User: What surface of fungal Altered inheritance rate of mitochondria protein 29 does this minibinder cover?

Target: MADQEHLTNLSKPTSDATLTVRCIKNFEYRTCKNLVLQHVNLETATVADLKKLVLEAIHSQTGWKPYLKVKFDTLKVYTVAHGHKTMNLIINVEDDDKLILTDDEAILKWQGLENETELSFFNLKDYLEFKKHPDVMKW

Starting binder: SDELEDEVELALDELAEEKPAINEARRVAQIFFFWLQEKRQSGEISEREYQEKLQQLLAFIKALANQ

Co-folded model of the target and the binder:
């Protein structure tokens, strides 16, 4: 067997995974904050459960007051925008049909989530408005 | 502390909504906020210095909101 020490932390089981959730406050000003969730059982937790965990953390942890006004409703699996290395896009606007988690009842593992998966969490209406004019900076 | 950082961020958000005409001054304030965070993280300024500068920054943002 290959030396498991190096692989153990990177290959945590899907029943005890770590997720990073990029909570987007404002697309136009490009403000967001990352939340790390540990010990998530991807085999039993649903999309709705994940949203609930993130919202509970935002409302209970210090440093999230600016985010309390945001009506977070949509999770999208995070990917680096292809061909946008010189632009600092807050979110990859491609592949919504594959990467947005539209079924709140779906089990996370079967949505393709793994240990160390990163997701964006945001307001869908704000996202769709941002997509119309992604080059506009109000920074 | 996290509380003062939240106040600065909320004040910048409010300034953007209420006074879009002074967006350049708001952008300067935002850049300074990021710069302070970087300096605290690197250890180039102490936590006491960081909190003092955040208080000064907040006062500046509130002054912009009143002009």
């Amino acid at each position: 067997m290959a030396d498991q020490e190096h692989l153990t932390n990177l290959s945590k089981p899907t029943s005890d995974a770590t997720l990073t959730v990029r909570c987007i406050k404002n697309f136009e000003y490009r403000t967001c904050k990352n939340l790390v969730l540990q010990h998530v059982n991807l085999e039993t937790a649903t999309v709705a459960d994940l949203k609930k965990l993130v919202l509970e953390a935002i409302h209970s942890q210090t440093g999230w007051k600016p985010y309390l006004k945001v009506k977070f409703d949509t999770l999208k699996v995070y990917t680096v925008a292809h061909g946008h290395k010189t632009m600092n896009l807050i979110i990859n606007v491609e592949d919504d049909d594959k990467l947005i988690l539209t079924d709140d009842e779906a089990i996370l593992k079967w949505q393709g989530l793994e240990n160390e998966t990163e997701l964006s969490f945001f307001n869908l209406k704000d996202y769709l408005e941002f997509k119309k004019h992604p080059d506009v900076m109000k920074w | 502390s996290d509380e003062l950082e939240d106040e600065v961020e909320l004040a910048l958000d409010e300034l953007a909504e209420e006074k879009p005409a002074i967006n350049e001054a708001r952008r300067v304030a935002q850049i300074f906020f990021f710069w302070l965070q970087e300096k605290r993280q690197s250890g180039e300024i102490s936590e006491r210095e960081y909190q003092e500068k955040l208080q000064q920054l907040l006062a500046f943002i509130k002054a912009l909101a009143n002009q």

Advisor: The binder's first helix lies against target Lys25 and the stretch from Thr62 to Pro66, while its second meets target Tyr29 and Trp139. All structures and binding changes here are computed, not measured. Each step mutates the template, meaning the best binder so far.

User: Tell me plainly whether E9R/R26E helps or harms binding.

Advisor: It harms predicted binding. Binder Glu9 pairs with target Lys25, and binder Arg26 rests on target Tyr29. With both charges reversed, no reliable pose emerges; Arg9 may repel the lysine.

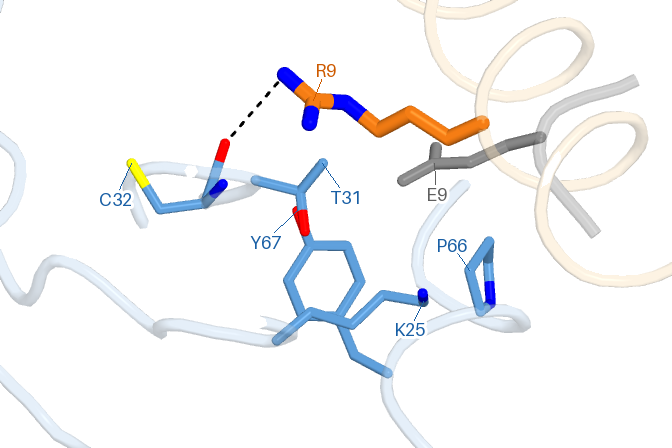
E9R beside target Lys25 and Pro66, with the old side chain gray, the new orange and target residues blue. Here and below, any dashes link polar atoms that lie close in one sampled model; a bond that most other predictions lack is treated as absent in the text.

User: Would E9L/D13E/N23D bind better or worse than the template?

Advisor: Worse, by prediction. Binder Glu9 and Asp13 both form salt bridges with target Lys25, while binder Asn23 is peripheral. The variant's placement is uncertain, but leucine cannot supply a salt bridge.

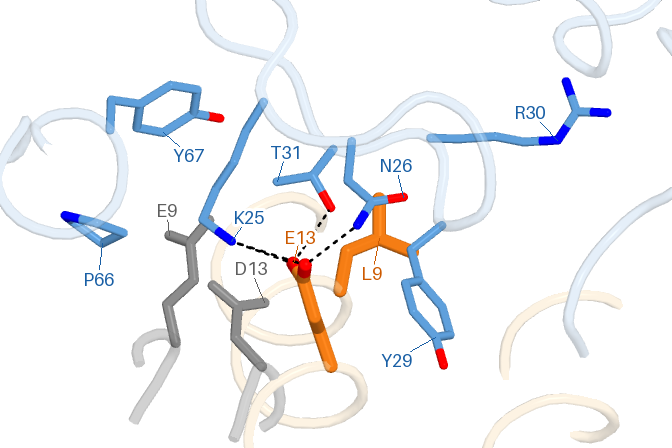
D13E and E9L near target Lys25, Tyr29 and Pro66.

User: Does D6E/Q30H/F32R hold onto the target as well as before?

Advisor: Yes, and far better in the model, so it becomes the template. The longer Glu6 hydrogen-bonds to target Gly63's backbone, and His30 gains packing against target Tyr29; position 32 makes no lasting contact either way. The pose shifts, bringing binder Arg27 to target Glu28 and Tyr29, and binder Phe34 to target Arg30, though some earlier contacts go. No single mutation can take the credit.

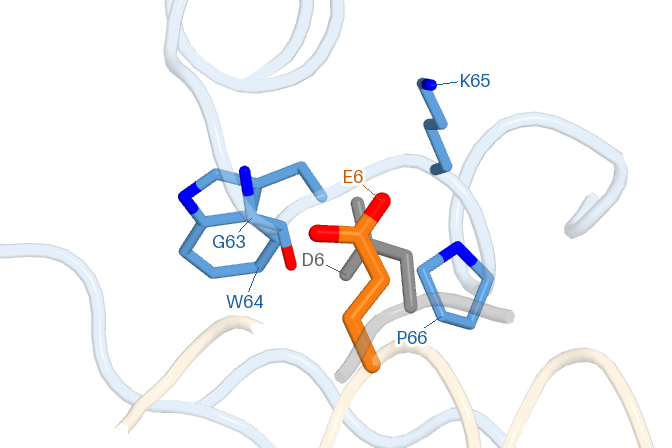
D6E beside target Gly63, Lys65 and Pro66.

User: Does binding survive R27Y/I31K intact?

Advisor: No, predicted binding weakens sharply. Tyr27 gains hydrogen bonds to target Lys138 and Trp139 but gives up the salt bridge to Glu28. Lys31 still touches target Trp139, perhaps putting charge where nonpolar isoleucine fits better.

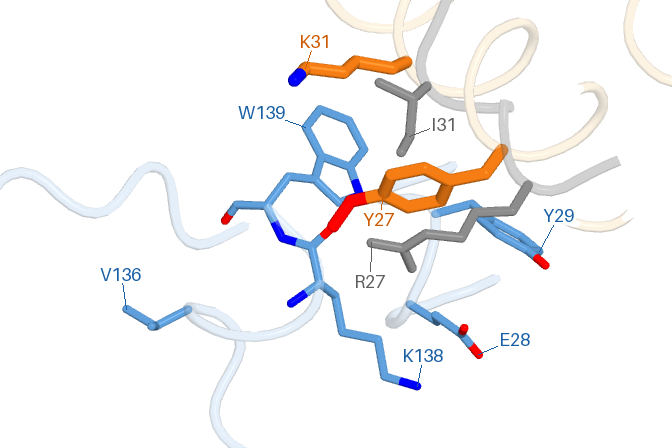
R27Y and I31K near target Glu28, Tyr29 and Trp139.

User: Is complex formation favored or disfavored by E6I/E9R?

Advisor: Strongly disfavored, as computed. No pose is dependable, but isoleucine's side chain cannot hydrogen-bond to target Gly63, and arginine cannot replace the acid facing target Lys25.

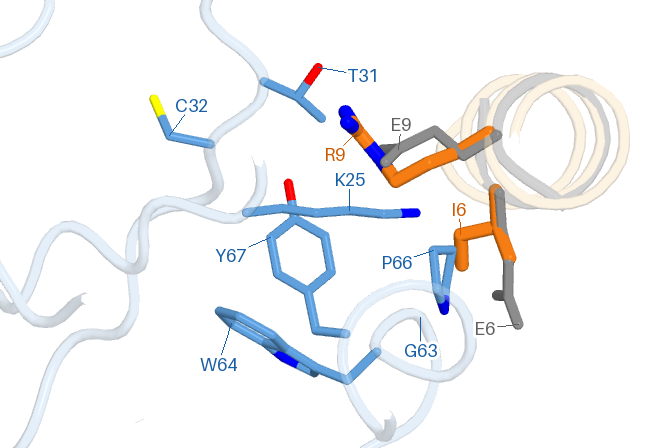
E6I and E9R overlaid on the template's pose, near target Lys25 and Gly63.

User: Does E6K/R27K make this a weaker binder?

Advisor: Yes, much weaker in prediction, with its position unresolved. Lys27 keeps the charge that pairs with target Glu28, but Lys6 replaces an acid beside target Lys65, possibly causing repulsion.

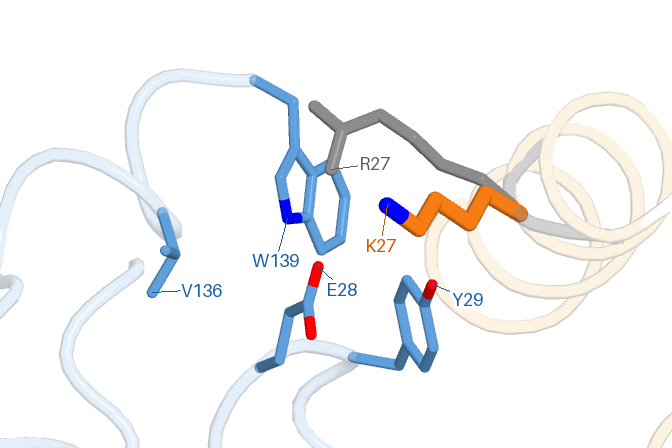
R27K overlaid on the template's pose, near target Glu28 and Tyr29.

User: Does L10D/H30Y/I31F help or harm?

Advisor: It greatly harms modelled binding, leaving no clear pose. Binder Leu10 lies against target Lys65 and Pro66, packing that aspartate probably cannot replace. The larger residues at 30 and 31 might also crowd target Tyr29 and Trp139.

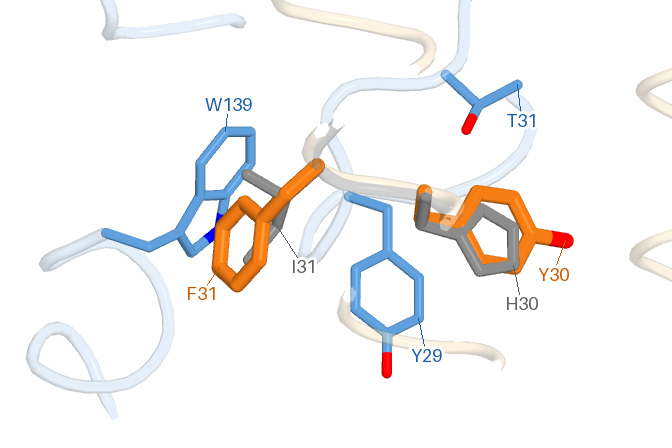
I31F and H30Y overlaid on the template's pose, near target Tyr29 and Trp139.

User: Would E9Y/F34S bind better or worse?

Advisor: Far worse, the prediction says. Tyr9 touches target Thr31 and Pro66 but forfeits the Lys25 salt bridge. Small Ser34 loses phenylalanine's contacts with target Arg30 and Trp139, and binder Trp35 also leaves that tryptophan.

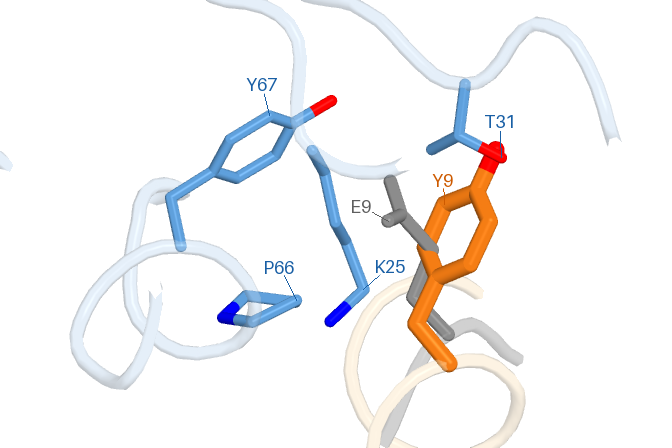
E9Y beside target Lys25, Thr31 and Pro66.

User: Does L10V/R27H/F34W hold on as well as the template?

Advisor: No, its predicted hold is much poorer. The shorter Val10 misses target Pro66, and His27 hydrogen-bonds to target Tyr29 but lacks the Glu28 salt bridge. Trp34 keeps phenylalanine's partners, yet binder Trp35 loses target Trp139.

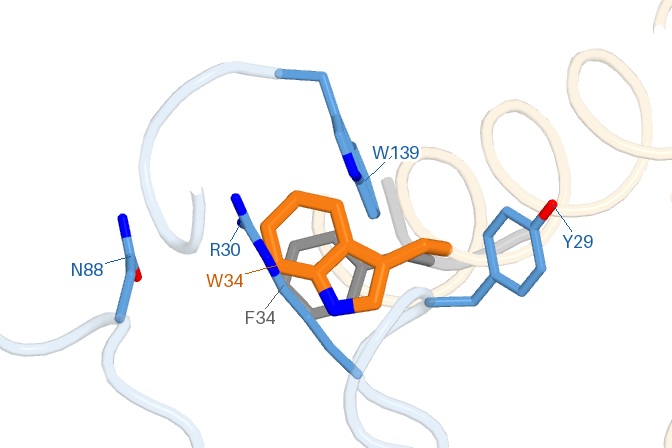
F34W beside target Arg30 and Trp139.

User: Does binding come through L10W/D13K/I31V intact?

Advisor: No, computed binding falls steeply, and the binder sits differently. Trp10 has no lasting contact, and Lys13 only grazes target Tyr29 instead of pairing with Lys25. Val31 still meets target Trp139. Bulk and reversed charge may displace the first helix.

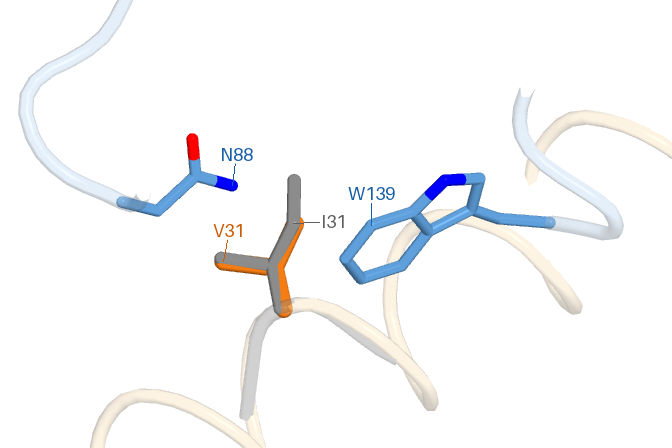
I31V near target Asn88 and Trp139, with the old binder overlaid on the new pose.

User: Does E6L/R27M favor or disfavor the complex?

Advisor: It heavily disfavors it in the model. Leu6 still touches target Gly63 and Pro66, and Met27 touches target Glu28 and Tyr29, but the hydrogen bond and salt bridge vanish. Packing alone seems insufficient.

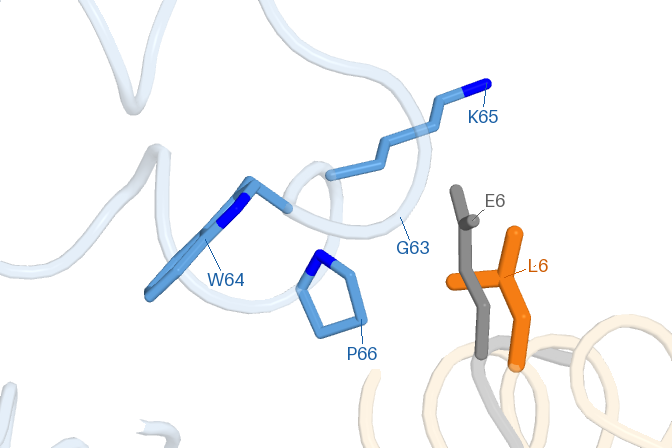
E6L beside target Gly63 and Pro66.

User: Is the binder weaker with D13I/I31W/F34H?

Advisor: Yes, it is predicted to be far weaker. Ile13 removes an acid paired with target Lys25, while the other mutations alter side chains lying against target Trp139. Without a trustworthy pose, the new contacts are unknown.

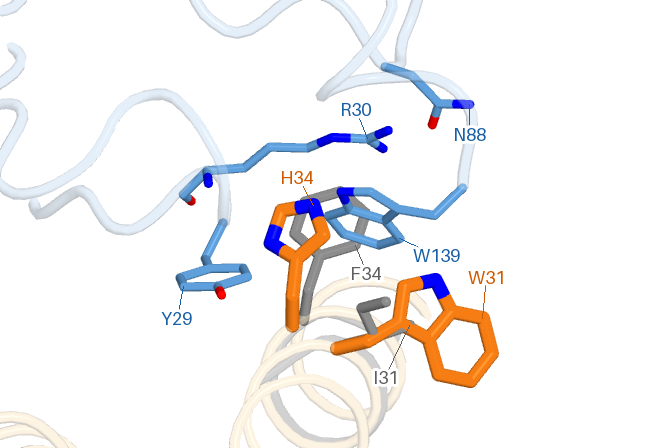
F34H and I31W overlaid on the template's pose, near target Arg30 and Trp139.

User: Tell me whether D2F/E6D/L10T helps or harms.

Advisor: It harms expected binding severely, and placement is uncertain. Binder Asp2 only brushes target Lys33. Asp6 may fall short of target Gly63, and the smaller, polar Thr10 may cover target Pro66 poorly.

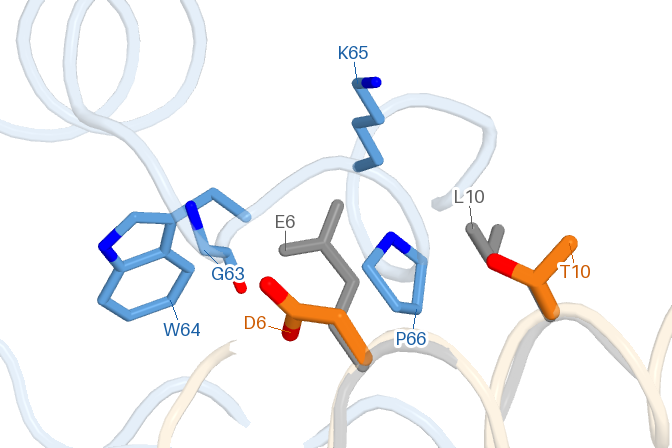
E6D and L10T overlaid on the template's pose, near target Gly63, Lys65 and Pro66.

User: Would E9R/H30W bind better or worse?

Advisor: Much worse, as modelled, with no settled pose. Arginine again replaces an acid partnering target Lys25, and tryptophan may be too large for histidine's place against target Tyr29.

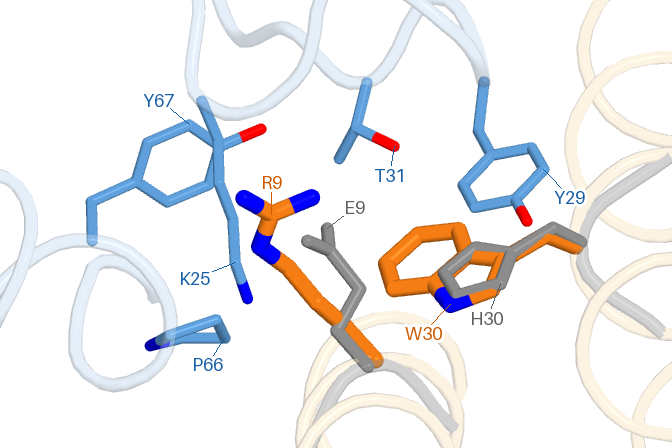
E9R and H30W overlaid on the template's pose, near target Lys25 and Tyr29.

User: Does L10N/R27M/W35L hold on as well as before?

Advisor: No, far less well by prediction. The variant cannot be placed reliably, but it plausibly loses nonpolar packing at target Pro66, charge pairing at Glu28 and aromatic contact at Trp139.

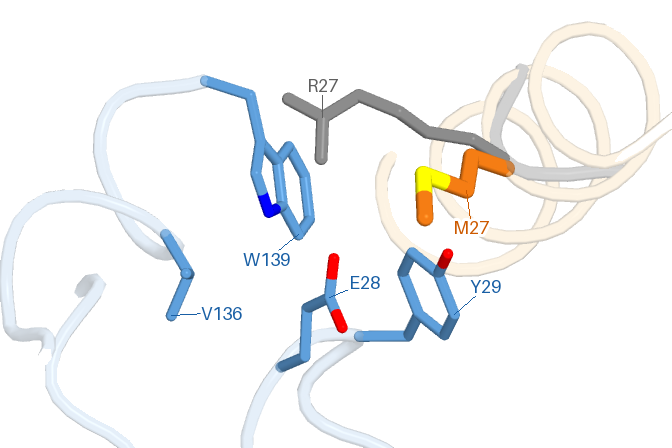
R27M overlaid on the template's pose, near target Glu28 and Tyr29.

User: Does binding survive E6D/E17D/F34V?

Advisor: No, predicted binding drops greatly, and the pose is doubtful. Binder Glu6 reaches target Gly63, Glu17 pairs with target Lys69, and Phe34 covers target Arg30 and Trp139. Each replacement is shorter and may not reach.

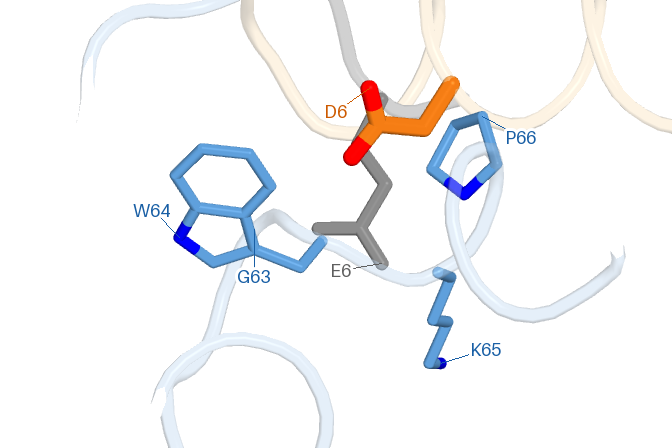
E6D beside target Gly63, Lys65 and Pro66.

User: Is complex formation favored or disfavored by E9D/E38Q?

Advisor: Favored, by prediction, and this becomes the template. Asp9 keeps the salt bridge to target Lys25 and contact with Pro66. Unlike the glutamate it replaces, Gln38 rests against target Leu89, perhaps because a neutral side chain suits that nonpolar neighbor. Binder Glu6 now hydrogen-bonds to target Lys65's backbone. The two mutations' effects cannot be separated.

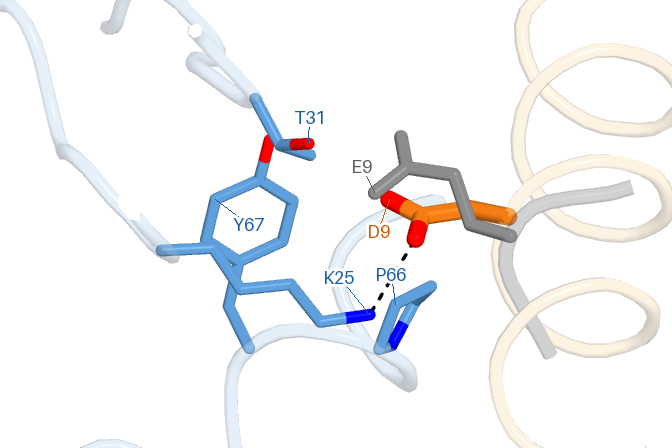
E9D beside target Lys25 and Pro66.

User: Does E5V/E6K make the binder weaker?

Advisor: Yes, far weaker as computed, with no convincing pose. Binder Glu5 hardly reaches target Lys33, so the likelier cause is replacing Glu6's backbone hydrogen bond with a positive charge near target Lys65.

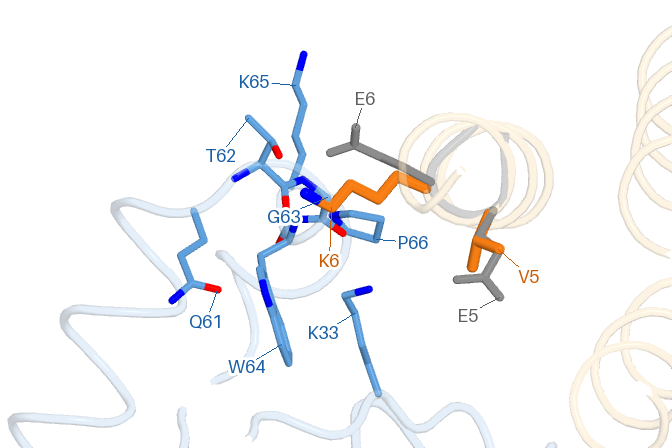
E6K and E5V overlaid on the template's pose, near target Lys33, Gly63 and Lys65.

User: Which design is best overall, and what does this target want?

Advisor: The best carries D6E/E9D/Q30H/F32R/E38Q and is predicted to bind far better than the start, with a confidently modelled interface.

Final binder: SDELEEEVDLALDELAEEKPAINEARRVAHIRFFWLQQKRQSGEISEREYQEKLQQLLAFIKALANQ

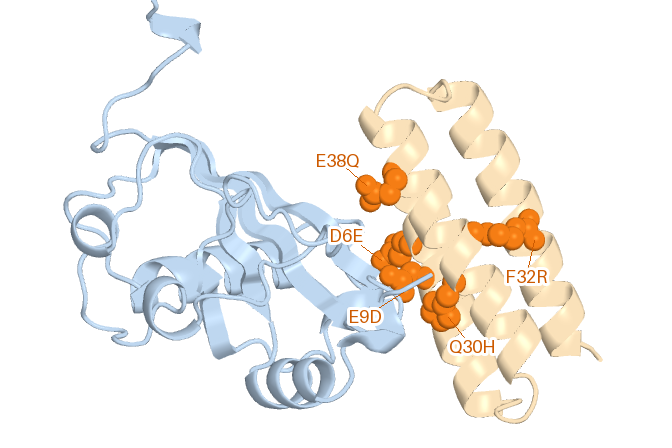
The final complex, with the target pale blue, the binder pale orange and side chains differing from the start as orange spheres.

On the binder's first helix, the predictions favor acids facing the target's lysines: glutamate at 6 to reach the backbone around Lys65, and aspartates at 9 and 13 for Lys25. Binder Asp2 also pairs with target Lys33, while Leu10 supplies medium-sized nonpolar packing against target Lys65 and Pro66.

On the second helix, they favor Arg27 and His30 against target Tyr29, nonpolar Ile31 and aromatic Phe34 and Trp35 around target Trp139, and neutral Gln38 beside target Leu89. Binder Phe34 also reaches target Arg30 and Leu89.

They disfavor variants with positive or nonpolar replacements for the acids at 6, 9 and 13, a shorter acid at 6, or substitutions at Leu10, Arg27, Ile31 or Phe34. Because every step combines mutations, these individual preferences remain inferences.